Substitutions in a nanobody against Immunity protein 51

The target is Immunity protein 51 from Actinomycetes, possibly one domain of it: MPFLVVERDQFVARFPASPADDLEQLEDQDFYVTLTGGPTYYATVMTLGAIDAALRRWAVTGEAAGGRYFFTTDLVITPRPGLTAMIDAIEGLVREGEIGGACQVIPDPT

The starting nanobody, numbered sequentially: QVQLVESGGGLVQPGRSLRLSCAASGYTIKFSAMAWYRQAPGKQRELVASITILGRTNYADSVKGRFTISRDNGKNTVYLQMNSLKPEDTAVYYCNVRAPEYWGQGTQVTVSS

All structures and effects on binding here are computed predictions, not measurements.

1. E101G removes a CDR3 side chain that rests against the target's Pro107. The binder's predicted hold is neither tighter nor looser. Gly101 makes no lasting contact, which suggests the glutamate contributes little. The starting sequence remains the working design.

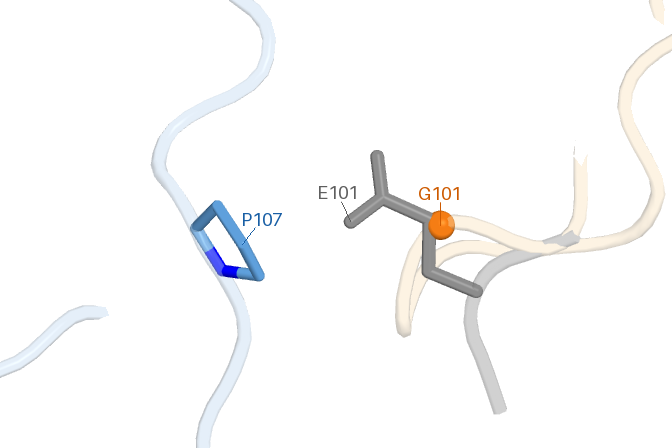
E101G near target Pro107, with the old side chain in gray, the new in orange and target residues in blue. Only one of the repeated predictions is pictured each time, with dashes for its possible hydrogen bonds; the text follows the consensus of the predictions, so the two can differ.

2. K30R replaces a CDR1 lysine lying against the target's Trp58, Glu63 and Ala64. The computed binding call is a gain. Arg30 stays on Trp58 and forms a salt bridge with Glu63, probably because its broad, charged tip suits an aromatic ring beside an acid. This becomes the working design.

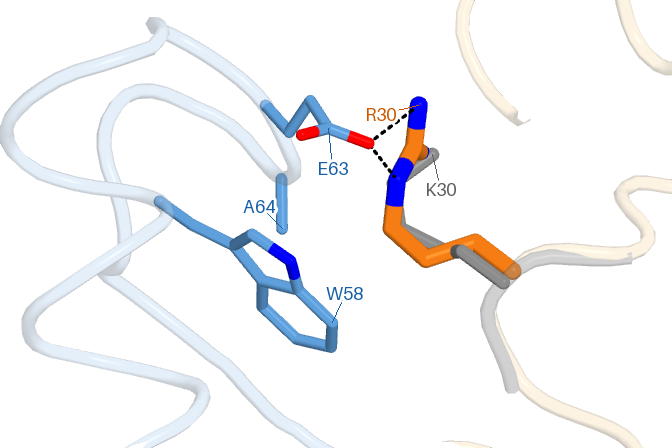
K30R with target Trp58, Glu63 and Ala64.

3. I53Y/L54P/G55I rewrites the CDR2 tip. Ile53 touches the target's Met46 and Phe70, Leu54 contacts its Asp28, Met46, Ala50 and Ala54, and Gly55 grazes Asp28. The predicted interaction is severely undermined. The binder docks differently, and position 54 loses its backbone hydrogen bond to Asp28. Proline lacks the amide hydrogen for such a bond, though any of these substitutions could contribute.

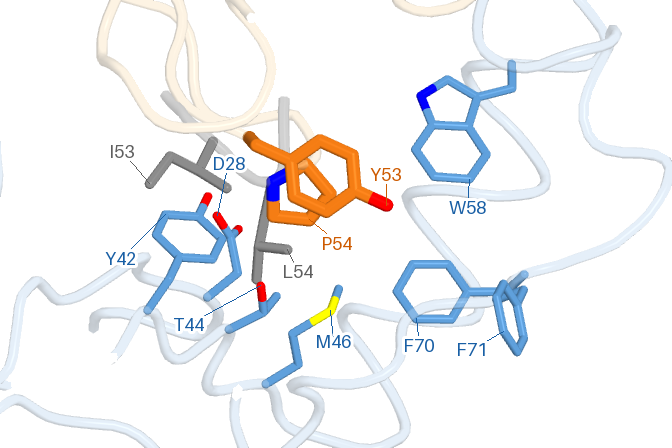
L54P and I53Y, with the old binder laid onto the new pose, near target Asp28, Thr44, Met46, Trp58 and Phe70.

4. L54V alone shortens the leucine that reaches the target's Met46 and the helix bearing Ala50 and Ala54. With valine in place, predicted binding falls. The backbone bond to Asp28 survives but those hydrophobic contacts vanish, so leucine's reach seems to matter.

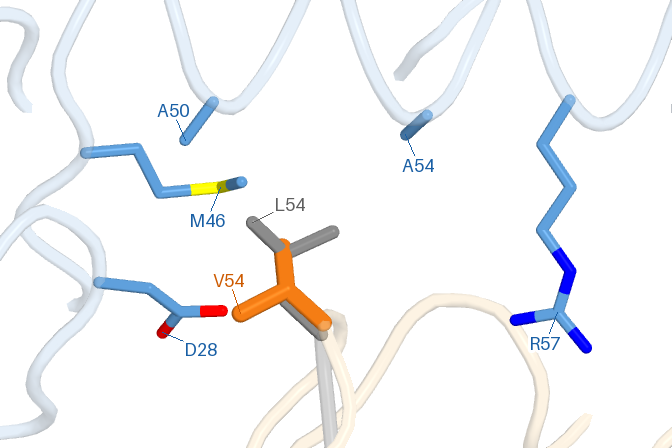
L54V with target Asp28, Met46, Ala50 and Ala54.

5. N58R changes a CDR2 asparagine that hydrogen-bonds to the backbone of the target's Pro2 and sits against Pro16 and Ala17. The expected change in binding is a decrease. Arg58 keeps the packing and pairs with the target's Asp21, but gives up the backbone bond. An exposed salt bridge is apparently poor compensation for asparagine's fit.

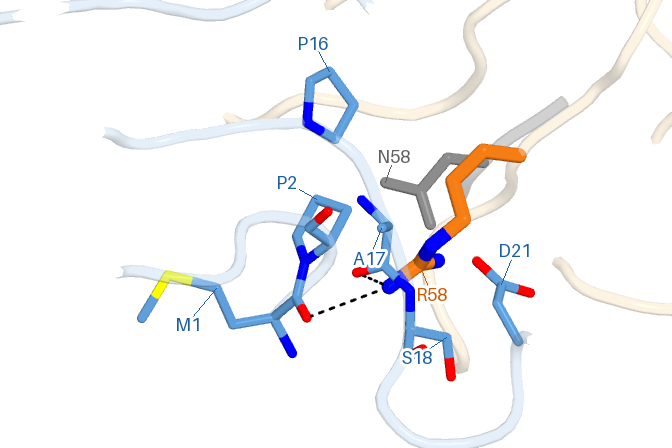
N58R with target Pro2, Pro16, Ala17 and Asp21.

6. T52S/L54D/G55S alters the CDR2 residues around the target's Asp28, which Thr52 and Leu54 hydrogen-bond to and Gly55 skims. The modelled hold is much looser. Ser52 keeps its bond and Ser55 makes no stable contact. Asp54 pairs with the target's Arg57, but abandons the hydrophobic patch and puts a negative charge beside Asp28, while binder Arg56 loses its salt bridge there. Repulsion and lost packing are plausible causes.

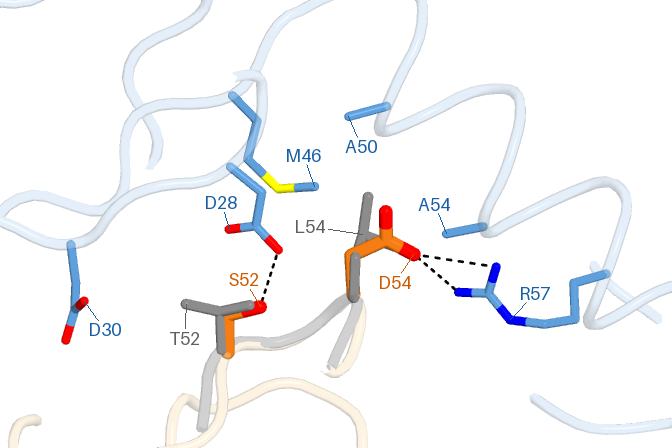
L54D and T52S with target Asp28, Met46, Ala50, Ala54 and Arg57.

7. A33W/N58Y/E101Q spans all three CDRs. Ala33 is just within reach of the target's Asp30 and Tyr42, Asn58 bonds to its Pro2 backbone, and Glu101 touches its Pro107. The computed call is a loss. Tyr58 still bonds to Pro2, and Gln101 makes only faint contact. Trp33 spreads over the target's Asp28 to Asp30, Thr44 and Met46, while binder Leu54 loses its backbone bond to Asp28. The bulky ring may be displacing CDR2.

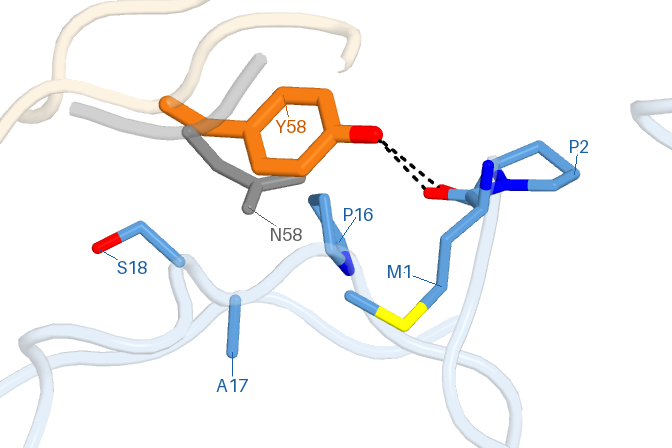
N58Y with target Met1, Pro2, Pro16 and Ala17.

8. P100R replaces a CDR3 proline that only brushes the target's Gln104. The predicted interaction is reinforced. Arg100 lies against Gln104 and forms a salt bridge with the target's Asp74, likely helping by reaching an acid that proline cannot. Binder Arg30 meanwhile trades its Glu63 salt bridge for a hydrogen bond to the target's Tyr69. The working design now carries K30R/P100R.

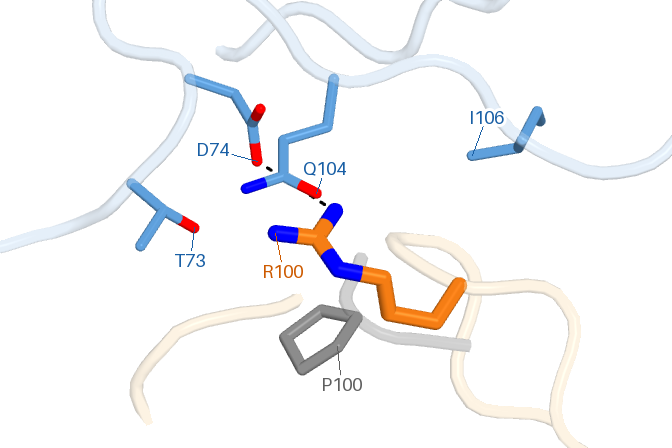
P100R with target Asp74 and Gln104.

9. A33Y/I53L/R56A changes Ala33, against the target's Asp30 and Tyr42, Ile53, on its Thr44 and Met46, and CDR2's Arg56, which engages its Leu26, Asp28 and Gln29. With these in place, predicted binding falls sharply. Tyr33 hydrogen-bonds to Asp28 and Gln29, and Leu53 keeps Met46, but Ala56 holds nothing. Losing arginine's salt bridge and hydrogen bonds is a likely cost, although crowding at position 33 could also matter.

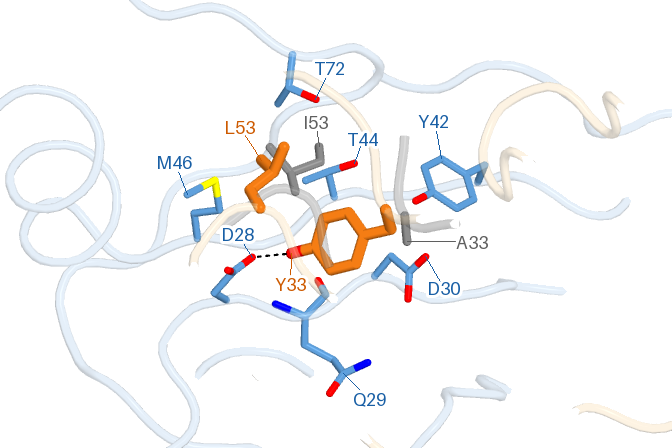
A33Y and I53L with target Asp28, Gln29, Asp30, Thr44 and Met46.

10. R30Q/N58T/R98I replaces Arg30, bonded to the target's Tyr69 and Phe71, Asn58, bonded to its Pro2, and CDR3's Arg98, which pairs with its Asp30 amid Phe3, Pro16 and Tyr32. The expected change in binding is a large decrease. All the new residues still touch the target, but those polar bonds are gone. Packing alone seems insufficient, though the blame cannot be divided.

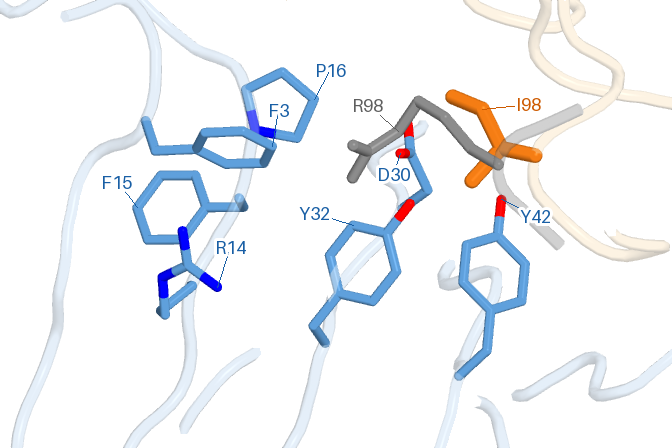
R98I with target Phe3, Pro16, Asp30, Tyr32 and Tyr42.

11. E101G comes up again, now with Glu101 hydrogen-bonded to the target's Tyr32 and touching Ile106 and Pro107. The modelled hold is essentially unchanged. Glycine loses all of these contacts, so they appear dispensable. The working design keeps Glu101.

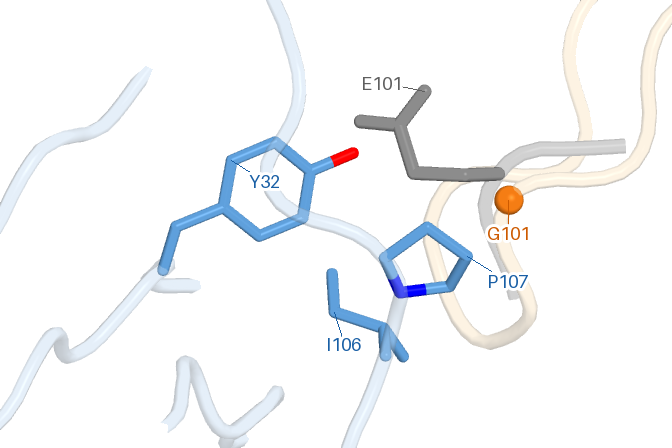
E101G with target Tyr32, Ile106 and Pro107.

12. R98W alone swaps out the arginine that pairs with the target's Asp30 and packs against Phe3, Pro16 and Tyr32. The computed call is a heavy loss. Trp98 touches Pro16 and Tyr42 but loses Asp30, Phe3 and Tyr32. This site seems to need a positive charge on a long, flexible stem.

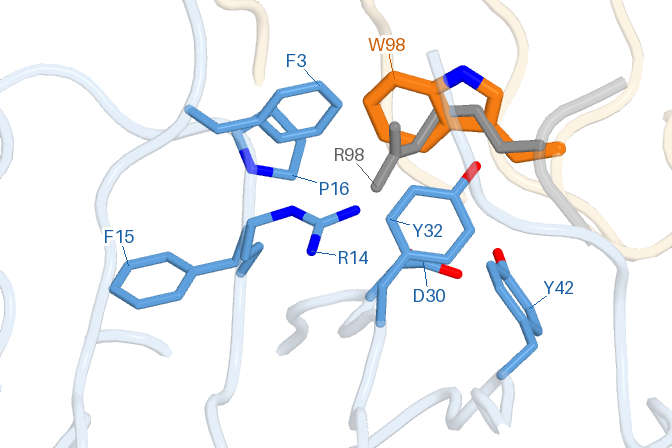
R98W with target Phe3, Pro16, Asp30, Tyr32 and Tyr42.

13. F31G strips a CDR1 ring off the target's Phe71 and Thr72. The predicted interaction is largely undisturbed. Gly31 bonds to Thr72 through its backbone, and binder Ile53 also picks up Thr72, perhaps offsetting the lost packing. The substitution is not kept.

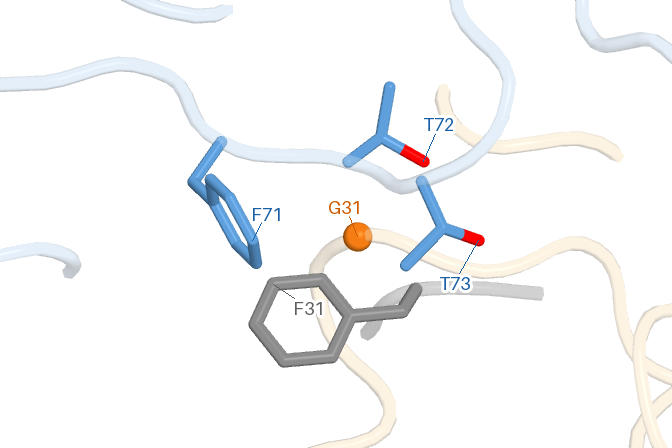
F31G with target Phe71, Thr72 and Thr73.

14. A33R/L54I/R98M changes Ala33 and Arg98, both contacting the target's Asp30, and Leu54, on its Asp28, Met46 and Ala50. With these in place, predicted binding falls. Met98 cannot pair with Asp30, but Arg33 takes over that salt bridge, which may explain why the drop is smaller than with R98W. Ile54, branched close to the backbone like valine, also misses Met46.

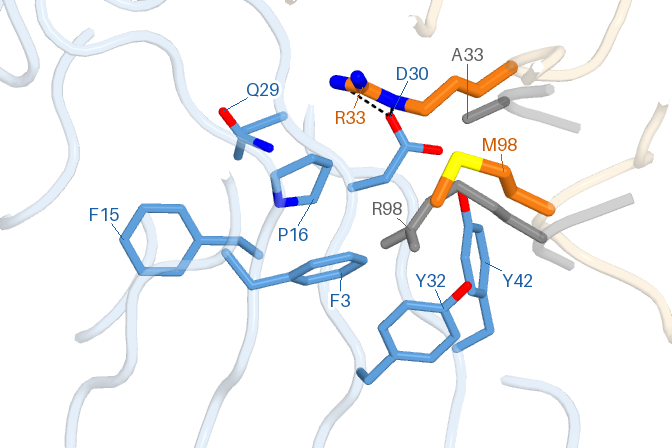
R98M and A33R with target Pro16, Asp30, Tyr32 and Tyr42.

15. F31L puts an aliphatic side chain where the ring meets the target's Phe71 and Thr72. No real change in binding is expected. Leu31 keeps both contacts and adds a backbone bond to Thr72. Together with F31G, this suggests a tolerant position. Phe31 stays.

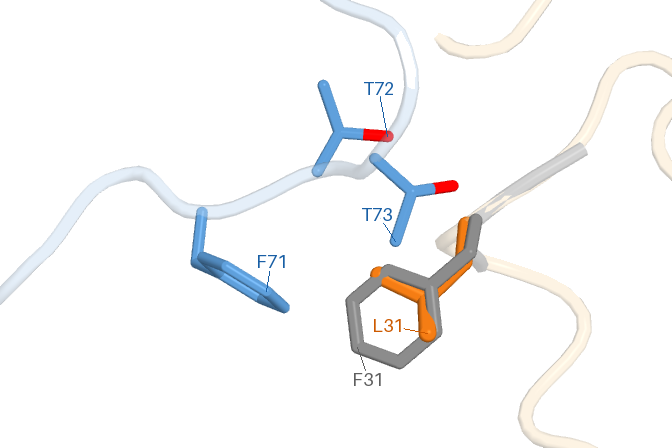
F31L with target Phe71 and Thr72.

16. T52L/N58F/R100I puts hydrophobic residues where Thr52, Asn58 and Arg100 bond to the target's Asp28, Pro2 and Asp74, respectively. The modelled hold is far looser. Leu52 and Phe58 merely pack against their old partners, and Ile100 hardly reaches the target's Gln104. Leaving those polar groups without their bonds probably explains the drop.

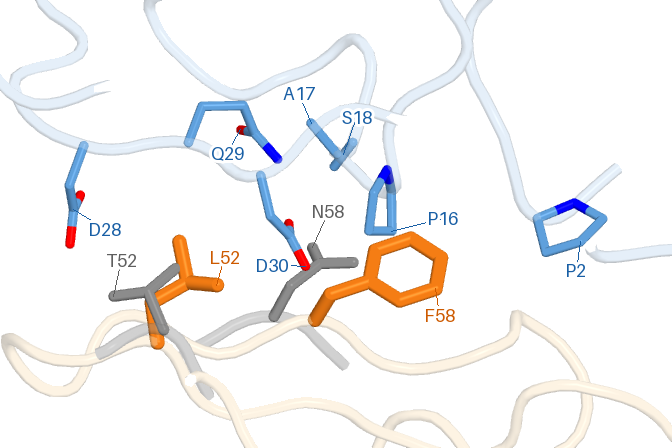
N58F and T52L with target Pro2, Pro16, Ala17 and Asp28.

17. F31H/I53F/E101G changes Phe31, on the target's Phe71 and Thr72, Ile53, on its Thr44 and Met46, and Glu101, beside its Tyr32, Ile106 and Pro107. The computed call is a gain. His31 keeps the packing and hydrogen-bonds to Thr72, while Gly101 lets go. Phe53 nestles among the target's Met46, Trp58, Phe70 and Thr72, with a backbone bond to Asp28. Fuller packing there is a plausible reason, since E101G alone is neutral, but neither I53F nor F31H is tested separately. All three join the working design.

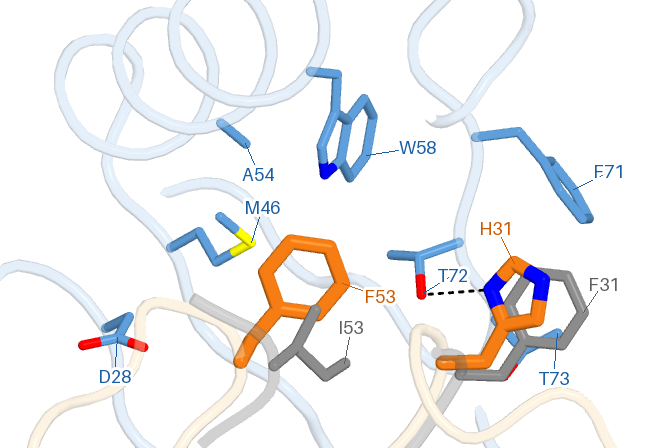
I53F and F31H with target Asp28, Met46, Trp58, Phe71 and Thr72.

18. H31Y/L54W/G55E replaces His31, bonded to the target's Thr72, Leu54, on its Met46, Ala50 and Ala54, and Gly55, which has no stable partner. The predicted interaction is badly undermined. Tyr31 keeps similar contacts, and Glu55 pairs with the target's Arg57. Trp54 leaves Met46 and Ala50 for Ala53 and Arg57, and binder Phe53 loses its bond to Asp28. Tryptophan may be too large for leucine's niche, though it is not tested alone.

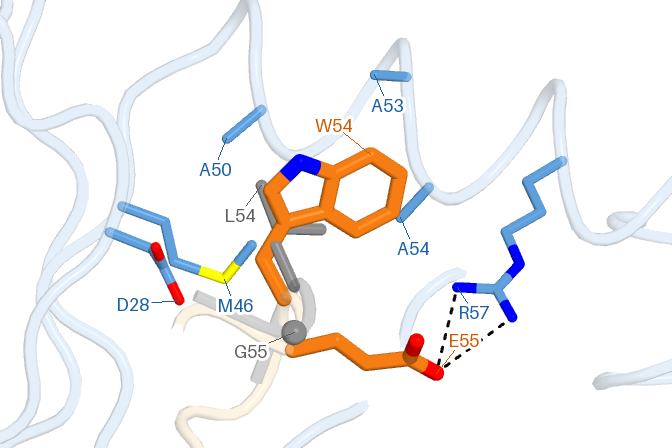
L54W and G55E with target Asp28, Met46, Ala50, Ala53 and Arg57.

19. S32R lengthens a CDR1 serine that scarcely touches the target's Tyr42. With arginine in place, predicted binding falls. Arg32 finds no acidic partner and only grazes the target's Phe71 and Thr72. Binder His31 loses its Phe71 contact and Thr72 bond, so the long side chain probably unsettles the loop.

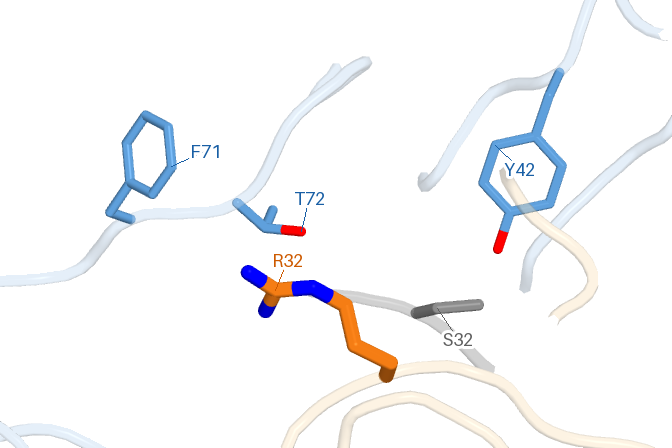
S32R with target Tyr42, Phe71 and Thr72.

The best design overall is mutant 17, carrying K30R/F31H/I53F/P100R/E101G, and it is predicted to bind far better than the start: QVQLVESGGGLVQPGRSLRLSCAASGYTIRHSAMAWYRQAPGKQRELVASITFLGRTNYADSVKGRFTISRDNGKNTVYLQMNSLKPEDTAVYYCNVRARGYWGQGTQVTVSS

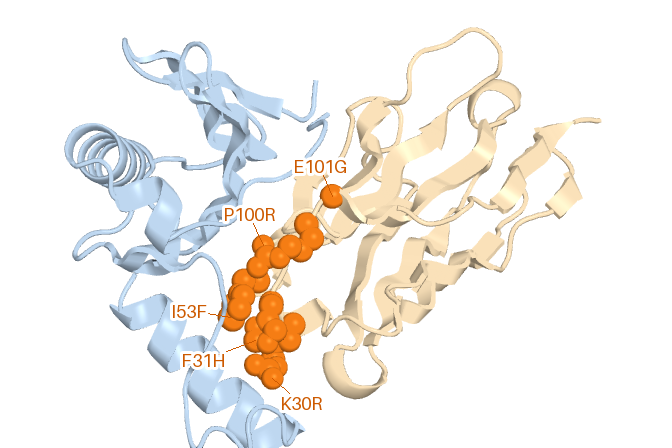
The final complex, with the target in pale blue, the binder in pale orange and side chains that differ from the start as orange spheres.

The predictions favor a binder that meets this target's acids with well-placed arginines: Arg98 for Asp30, Arg100 for Asp74, Arg30 for Glu63 and neighboring Trp58, and Arg56 for Asp21 and Asp28. The first three have support from single substitutions, while Arg56 is changed only in combination.

In CDR2, they favor a small hydroxyl at position 52 and backbone bonds from 53 and 54, all directed at the target's Asp28. Hydrophobic side chains fill the adjoining patch, with Phe53 against the target's Met46, Trp58 and Phe70, and Leu54 against its Met46, Ala50 and Ala54. Asn58 suits the backbone at the target's N terminus. Binder positions 31 and 101 are forgiving.

The models argue against shortening Leu54, replacing polar anchors with hydrophobic residues, and adding arginine at 32 or 58. Combinations with bulk at 33, any replacement of Gly55, or proline, aspartate or tryptophan at 54 also fare poorly. A new salt bridge seems worthwhile only when the surrounding fit survives.